Mutating a minibinder against a Micrococcales nuclease

The target is a PD-(D/E)XK nuclease family protein from Micrococcales, possibly a single domain of it. All structures and outcomes here are computed predictions, not laboratory measurements.

Target sequence: MPQLKEAFLASEWAWRTPIDVEVAIETVIDGIAVRGRIDAVFGRTDGGVTVVDWKTGPQPSGADAAHRALQVGAYALAYVRLRGLSPDQVDAAFYYARTGTTVRPTLPDEAELIRLLGSIAD

Starting binder: SPIEEEERFEQAIVEYREFIALVNPGGRDKEATPEEREYLASFFEPAIKMKEFRRENRALFGR

A model of the two together, with the target as the first chain:
């Protein structure tokens, strides 16, 4: 049942114009090159930005939480470096297309990202 | 074909970025017009389908 467009139009993301879409990123965390693509970036009313990832699957629990934290933290760090922002100026959100649900996780700092990279790589 | 689908998506990215640069040149928080909402929504469905396709065909794409 193709209701993705209608759910999206009801979401908060349809009411603001993004800054960009499909932003290529590459950054280095603890000597490891991390590459990816940010699905969308939006401005905030306070002057910061939100990096948004459109999630295709069900909202996860348990073990996938670490992978989600790594992804969003890496995206935020890469965007800060790309645009010369302060860490306070970036947050992140997951938009789960299946349910139209937005989740805003707490972002890890760089030290936490390094720890998460070590635990995932195991 | 998968190659043709990816090419269409990449062209859509280019076109949408050009549109954003026209309507949001400052790159700041901006309320979306009805046209902008429809455009992003029309981009959203292809973006989701491409993510699902790449996930389902990871071996084909050499990952």
């Amino acid at each position: 049942m193709p209701q993705l467009k209608e759910a999206f139009l009801a979401s908060e993301w349809a009411w603001r114009t993004p800054i960009d879409v499909e932003v290529a990123i590459e950054t280095v965390i603890d000597g490891i090159a991390v590459r990816g693509r940010i699905d969308a970036v939006f401005g905030r009313t306070d002057g910061g930005v939100t990096v948004v990832d459109w999630k295709t699957g069900p909202q996860p629990s348990g073990a996938d939480a670490a992978h989600r934290a790594l992804q969003v933290g890496a995206y935020a760090l890469a965007y800060v470096r790309l645009r010369g922002l302060s860490p306070d100026q970036v947050d992140a959100a997951f938009y789960y297309a299946r349910t139209g649900t937005t989740v805003r996780p707490t972002l890890p700092d760089e030290a936490e990202l390094i720890r998460l990279l070590g635990s995932i790589a195991d | 074909s998968p190659i043709e689908e990816e090419e269409r998506f990449e062209q859509a990215i280019v076109e949408y970025r050009e549109f954003i640069a026209l309507v949001n040149p400052g790159g700041r928080d901006k309320e979306a017009t009805p046209e902008e909402r429809e455009y992003l929504a029309s981009f959203f469905e292809p973006a989701i389908k491409m993510k699902e396709f790449r996930r389902e065909n990871r071996a084909l794409f050499g990952r």

The 63-residue binder meets the target with two helices and their connecting loop. Helix 1 lies along the target's strand around D20 to E22. The loop follows target W15 to T17 and reaches across to G43 to T45. Helix 2 sets nonpolar side chains against target F8, W54 and their neighbors, and pairs its K51 with target D39 and D53. Each mutant is built on, and compared with, the best design so far, called the parent sequence. Mutations always refer to the binder.

1. I20→F + S42→M. In helix 1, I20 rests on target P18, D20 and V21, while S42 in helix 2 grazes target K5. The predicted loss is large, and no reliable pose emerges. A phenyl ring may be too bulky against the strand, though the methionine could also contribute.

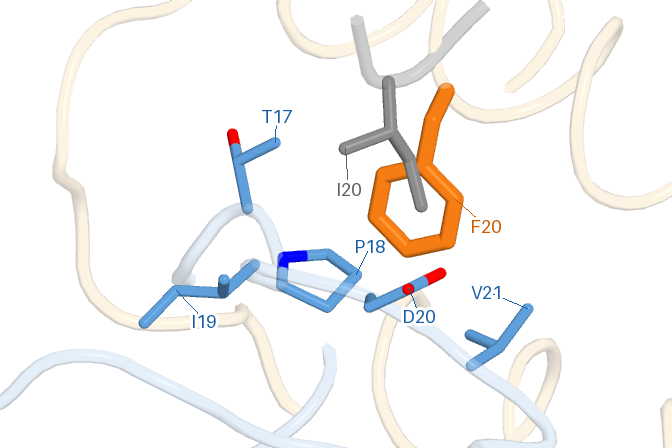
I20→F overlaid on the parent pose near target T17 to V21, with the old side chain gray, the new one orange and target residues blue. Here and below, any dashes link polar atoms that lie close in one sampled model; only those that persist from model to model count as bonds in the text.

2. I20→Q + D29→T + R37→H. Besides I20, this changes loop residue D29, which forms a salt bridge with target R16, and binder R37, which lies on target A14 and W15. Predicted affinity falls sharply. H37 gains hydrogen bonds, but T29 touches only target G43, and the binder shifts, breaking helix 1's salt bridges to target D20 and R37. The new bonds apparently cannot offset these losses.

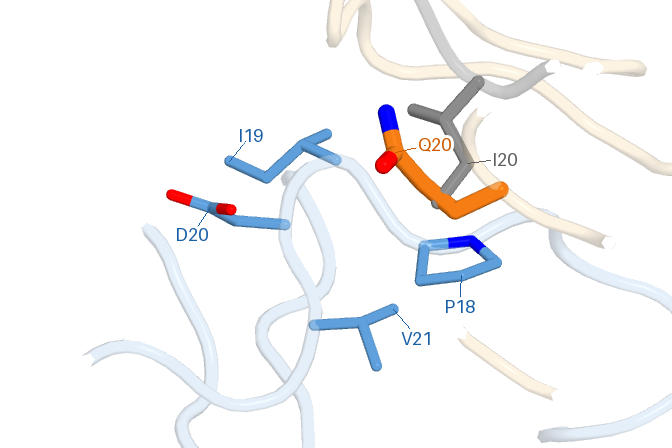
I20→Q beside target P18 to V21.

3. R37→M + F43→A + F44→L. All lie in helix 2: R37 covers target A14 and W15, F43 meets target V21 and E22, and F44 nestles among target F8, W54, Y95 and A97. The combination is computed to be strongly unfavorable, with no dependable placement. Shrinking adjacent aromatics may leave too little nonpolar surface to seat the helix.

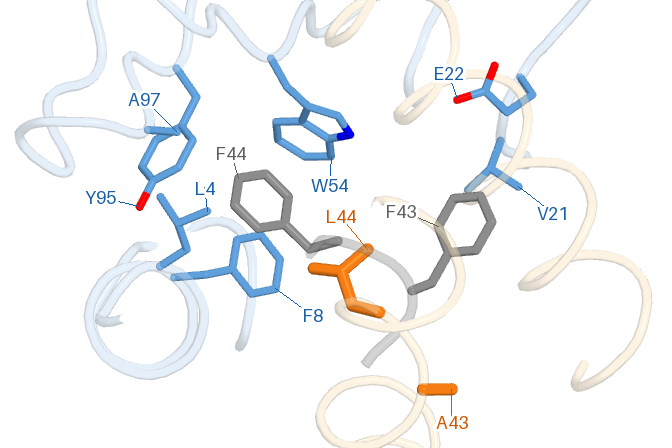
F44→L and F43→A overlaid on the parent pose near target F8, V21, E22 and W54.

4. I13→F + G27→V + R55→H. I13 in helix 1 leans on target E22; loop G27 and helix 2's R55 only brush target I19 and T56, respectively. Predicted affinity is much lower, and the pose is uncertain. The ring could crowd the strand, or valine could forbid a loop conformation open to glycine.

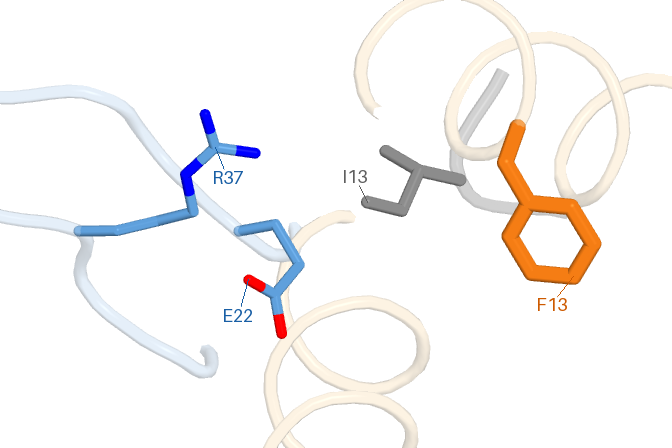
I13→F overlaid on the parent pose near target E22 and R37.

5. Y16→R + R17→W + R28→K. In helix 1, Y16 covers target P18 and V21, while R17 pairs with target D20 and hydrogen-bonds to the backbone of V21 and E22. Loop R28 is peripheral. A large predicted loss follows, without a trustworthy pose. Tryptophan cannot reproduce arginine's charged, many-pronged grip, which is one plausible cause.

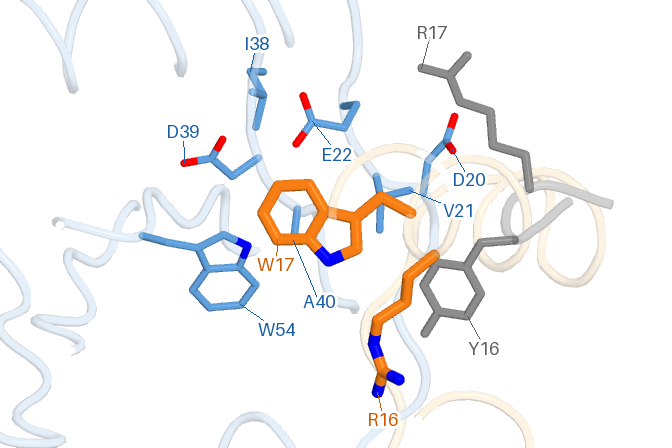
R17→W and Y16→R overlaid on the parent pose near target D20 to E22.

6. E5→I + D29→Y. E5 in helix 1 has no persistent target contact; D29 pairs with target R16 and touches G43 to T45. Predicted affinity rises, and this mutant becomes the parent sequence. I5 stays off the interface, while Y29 lies against the same target residues as the aspartate did. Binder N24 gains a hydrogen bond to target T17's backbone, and K30 loses one to R16. Ring packing may compensate for the salt bridge, but neither mutation is tested alone.

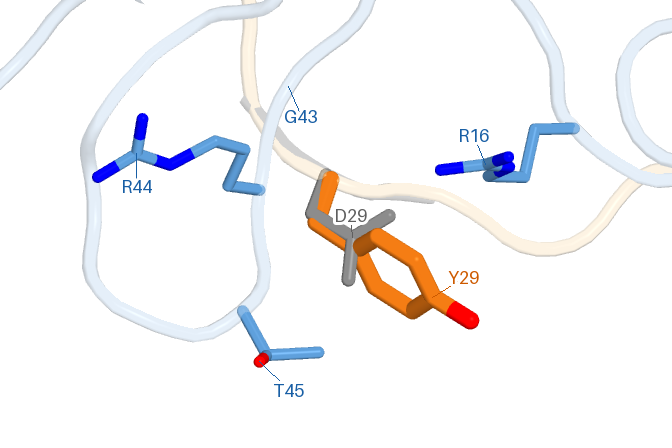
D29→Y beside target R16 and G43 to T45.

7. E36→M + R37→M. Early in helix 2, E36 hydrogen-bonds to target T17, and R37 rests on target A14 and W15. Predicted affinity drops steeply. The methionines keep touching those residues, but both E36's hydrogen bond and N24's bond to T17 disappear. This stretch of target seems to need polar partners as well as packing.

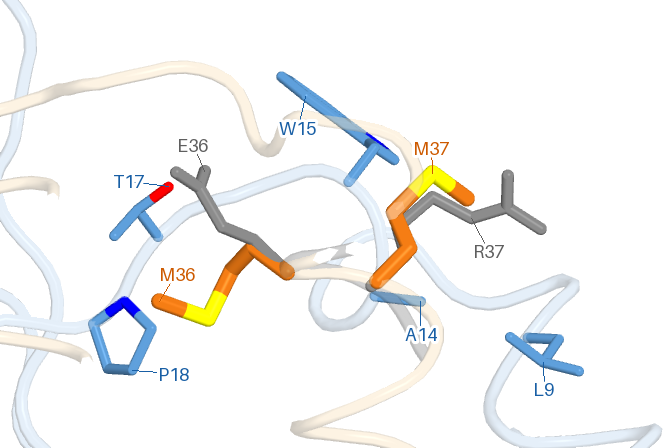
R37→M and E36→M near target A14, W15 and T17.

8. Y16→F + R17→K + E45→L. Y16 and R17 hold the target strand, while E45 in helix 2 skims target M1, P2 and K5. The result is a large predicted loss and no convincing pose. Lysine keeps the charge but lacks arginine's broad hydrogen-bonding group, which may matter here; the missing tyrosine hydroxyl and the new leucine remain possible causes too.

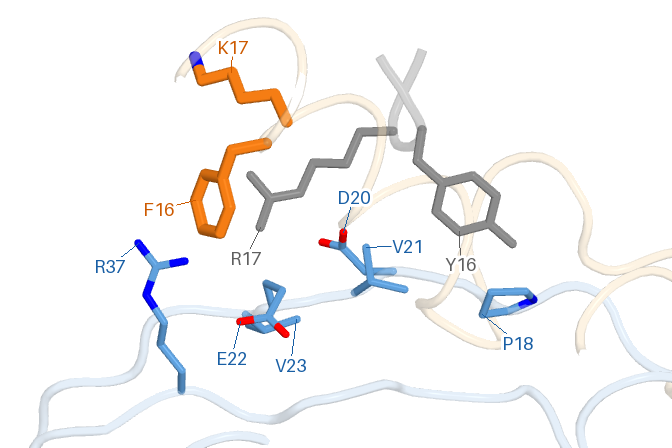
R17→K and Y16→F overlaid on the parent pose near target P18 and D20 to E22.

9. E10→D + E31→D. E10 in helix 1 forms a salt bridge with target R37, and loop E31 lightly touches target W15 and R16. Shortening both is computed to be highly unfavorable, leaving the placement unresolved. Charge is preserved, so reach or backbone preference may be responsible: aspartate is shorter and suits helices less well.

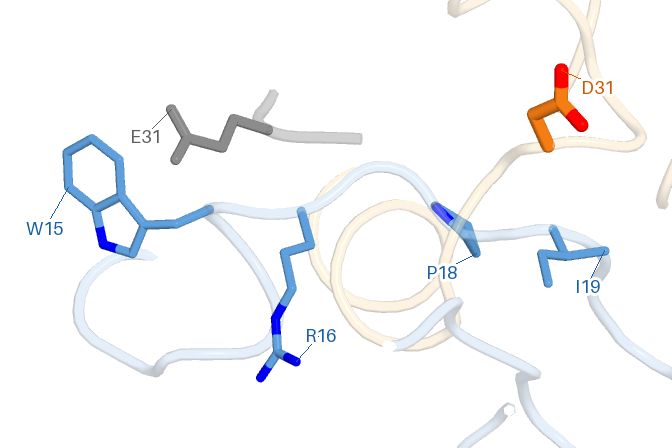
E31→D overlaid on the parent pose near target W15 and R16.

10. R37→A + E38→K + F44→L. R37 lies on target A14 and W15, E38 pairs with target K5, and F44 sits in the aromatic patch. Predicted affinity is essentially unchanged, and the parent sequence stays. A37 keeps the same partners, K38 loses the salt bridge, and L44 still meets target F8 and W54. This tolerance of leucine suggests that mutant 3 suffered more from F43→A, R37→M or the combination.

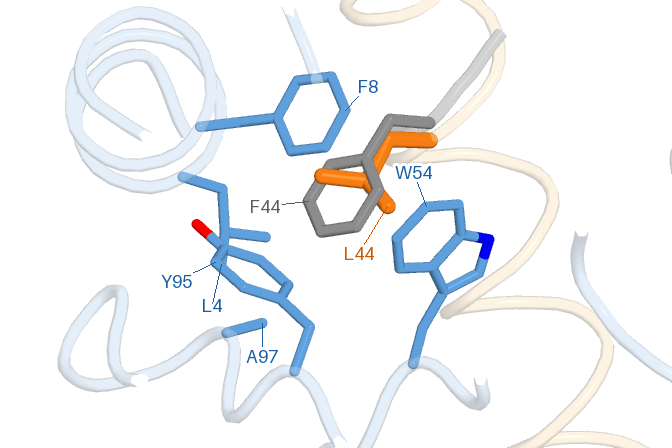
F44→L among target L4, F8, W54, Y95 and A97.

11. I20→A + E36→R + E38→I. The original residues touch target P18, hydrogen-bond to target T17 and pair with target K5, respectively. Predicted affinity is far lower, with no credible pose. Since mutant 10 tolerates losing E38, reduced packing at 20 or charge reversal at 36 seems the likelier cause.

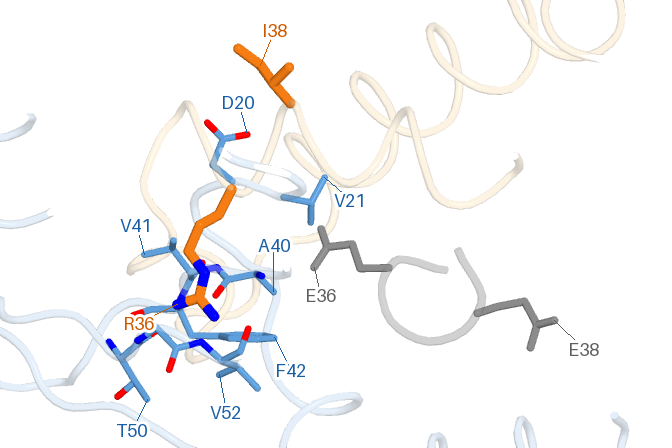
E36→R and E38→I overlaid on the parent pose, with target D20, V21, A40 to F42 and T50 to V52 drawn.

12. R28→K + Y29→P + S42→D. Y29 covers target R16 and G43 to T45, whereas R28 and S42 make only glancing contacts. This mutant is computed to be unfavorable. D42 gains a salt bridge with target K5, but P29 no longer reaches R16, and binder N24 loses its bonds to the backbone of target T17 and P18. Proline may distort the loop's fit.

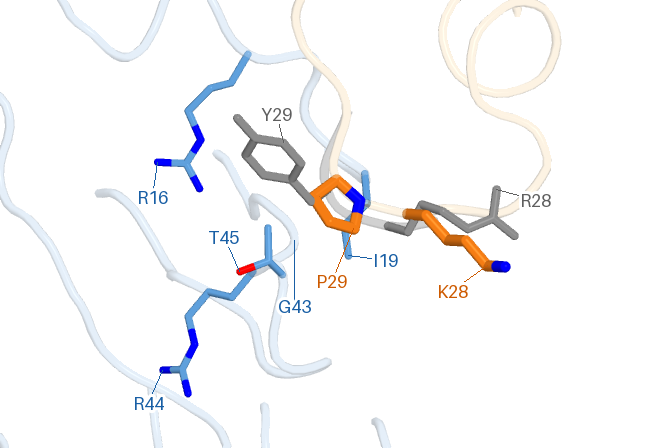
Y29→P and R28→K near target R16, I19 and G43 to T45.

13. A32→N + E45→Q + K51→R. Loop A32 lies against target W15 and R16, sharing a backbone hydrogen bond with W15. E45 is marginal, and K51 pairs with target D39 and D53. Predicted affinity falls a long way. N32 adds hydrogen bonds, Q45 touches target K5, and R51 keeps the salt bridges but approaches positively charged target K55. Binder E36 and N24 both lose their bonds to target T17, so displaced partners or charge repulsion could explain the result.

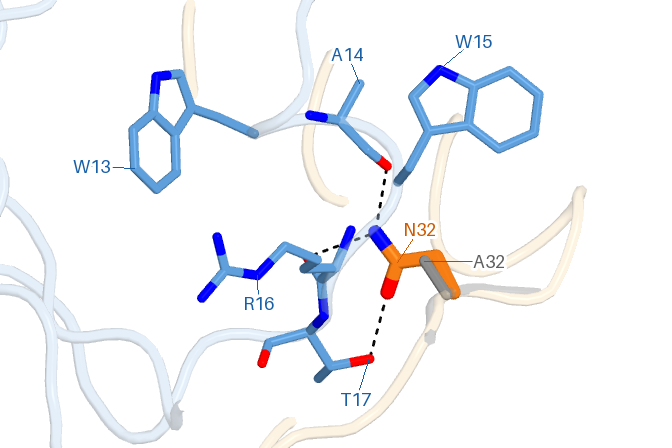
A32→N beside target W13 to T17.

14. I5→E + Y29→D + P46→K. These undo the mutations of mutant 6 and replace a proline in helix 2. Y29 covers target R16 and G43 to T45; neither I5 nor P46 has a lasting target contact. The result is a predicted gain, and this becomes the parent sequence. D29 regains its salt bridge with target R16, and binder K30 its backbone bond to that residue. K46 makes no steady contact, so contacts at that position do not explain the gain. Removing proline may instead steady the helix carrying F44, I48 and K51.

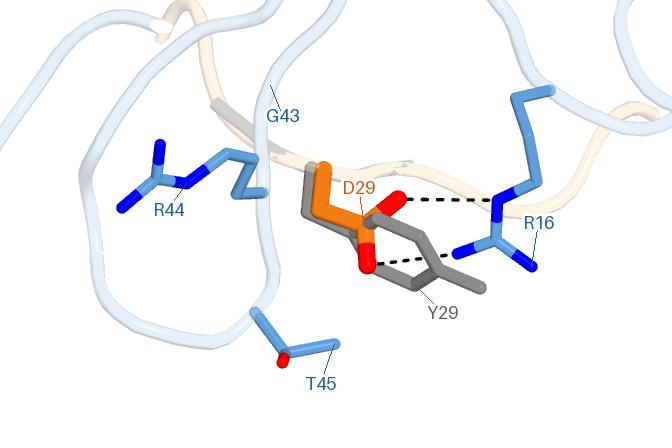
Y29→D beside target R16 and G43 to T45.

15. E36→H + R55→T. In this parent sequence, E36 hydrogen-bonds to target T17 and R55 to target T56. The pair is computed to be very unfavorable. Neither replacement holds a steady contact, and binder K30 loses its bond to target R16. Removing polar attachments toward both ends of helix 2 probably loosens the fit.

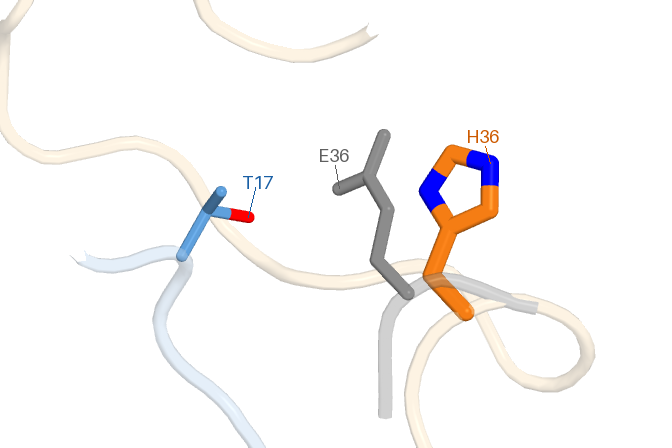
E36→H near target T17.

16. S42→K + F43→Y + E52→D. F43 rests on target V21 and E22, while S42 and E52 just reach target K5 and M1, respectively. Predicted affinity is lower. D52 gains a hydrogen bond to target T56, but Y43 loses contact with E22, and K42 finds no stable partner. The added hydroxyl may fit poorly, or lysine may be unwelcome near target K5.

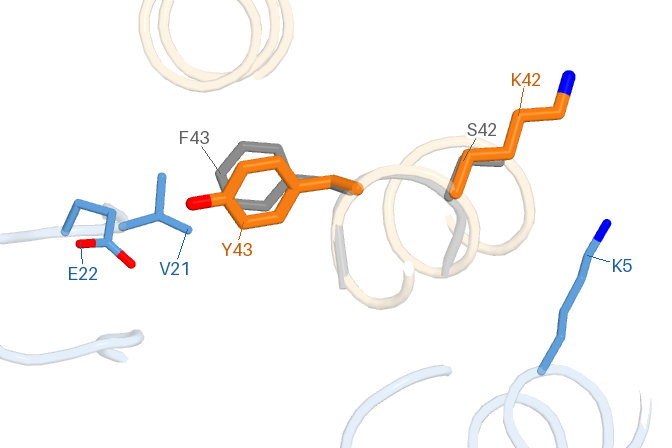
F43→Y and S42→K near target K5, V21 and E22.

17. A32→I + R37→Y. Both original residues touch target W15, with A32 also hydrogen-bonding to its backbone. The predicted loss is large. Y37 adds a bond to target L9's backbone, but I32 loses the W15 hydrogen bond and the R16 contact, and binder N24 and D29 also give up contacts. The extra bulk probably pushes the loop away.

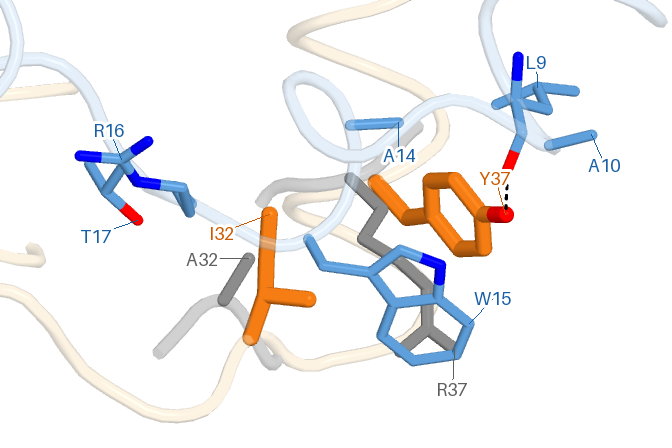
A32→I and R37→Y near target L9 and A14 to T17.

The best design is mutant 14, with predicted affinity far higher than at the start and a confidently modelled interface.

Final binder: SPIEEEERFEQAIVEYREFIALVNPGGRDKEATPEEREYLASFFEKAIKMKEFRRENRALFGR

It differs from the starting binder only by P46→K, so that comparison isolates the mutation. The benefit is probably indirect: lysine supplies the backbone hydrogen that proline lacks, which should favor a regular helix 2.

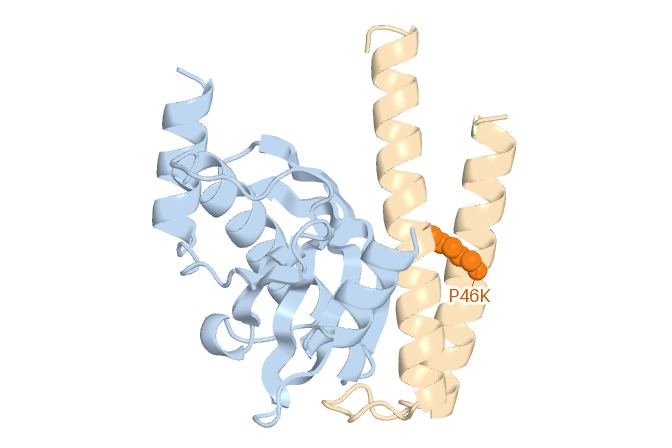
The final complex, with the target pale blue, the binder pale orange and the side chain that differs from the start as orange spheres.

The predictions favor a binder that preserves its close fit to the target's strand and loop, although grouped mutations leave most individual preferences tentative. In helix 1, that means arginine at 17 for target D20 and the adjacent backbone, supported by Y16 and medium-sized aliphatic residues at 13 and 20. In the loop, it means a small residue at 32 against target W15, and aspartate or tyrosine at 29 to engage target R16.

In helix 2, the predictions favor glutamate at 36 for target T17, phenylalanine at 43, a sizeable nonpolar residue at 44 alongside L40 and I48, lysine at 51 for target D39 and D53, and lysine over proline at 46. Position 38 appears more forgiving, and 37 accepts alanine in one combination. Avoid bulk at 32, proline at 29, shortening E10 and E31 together, and new hydrogen bonds that come at the expense of existing ones around target W15 to P18.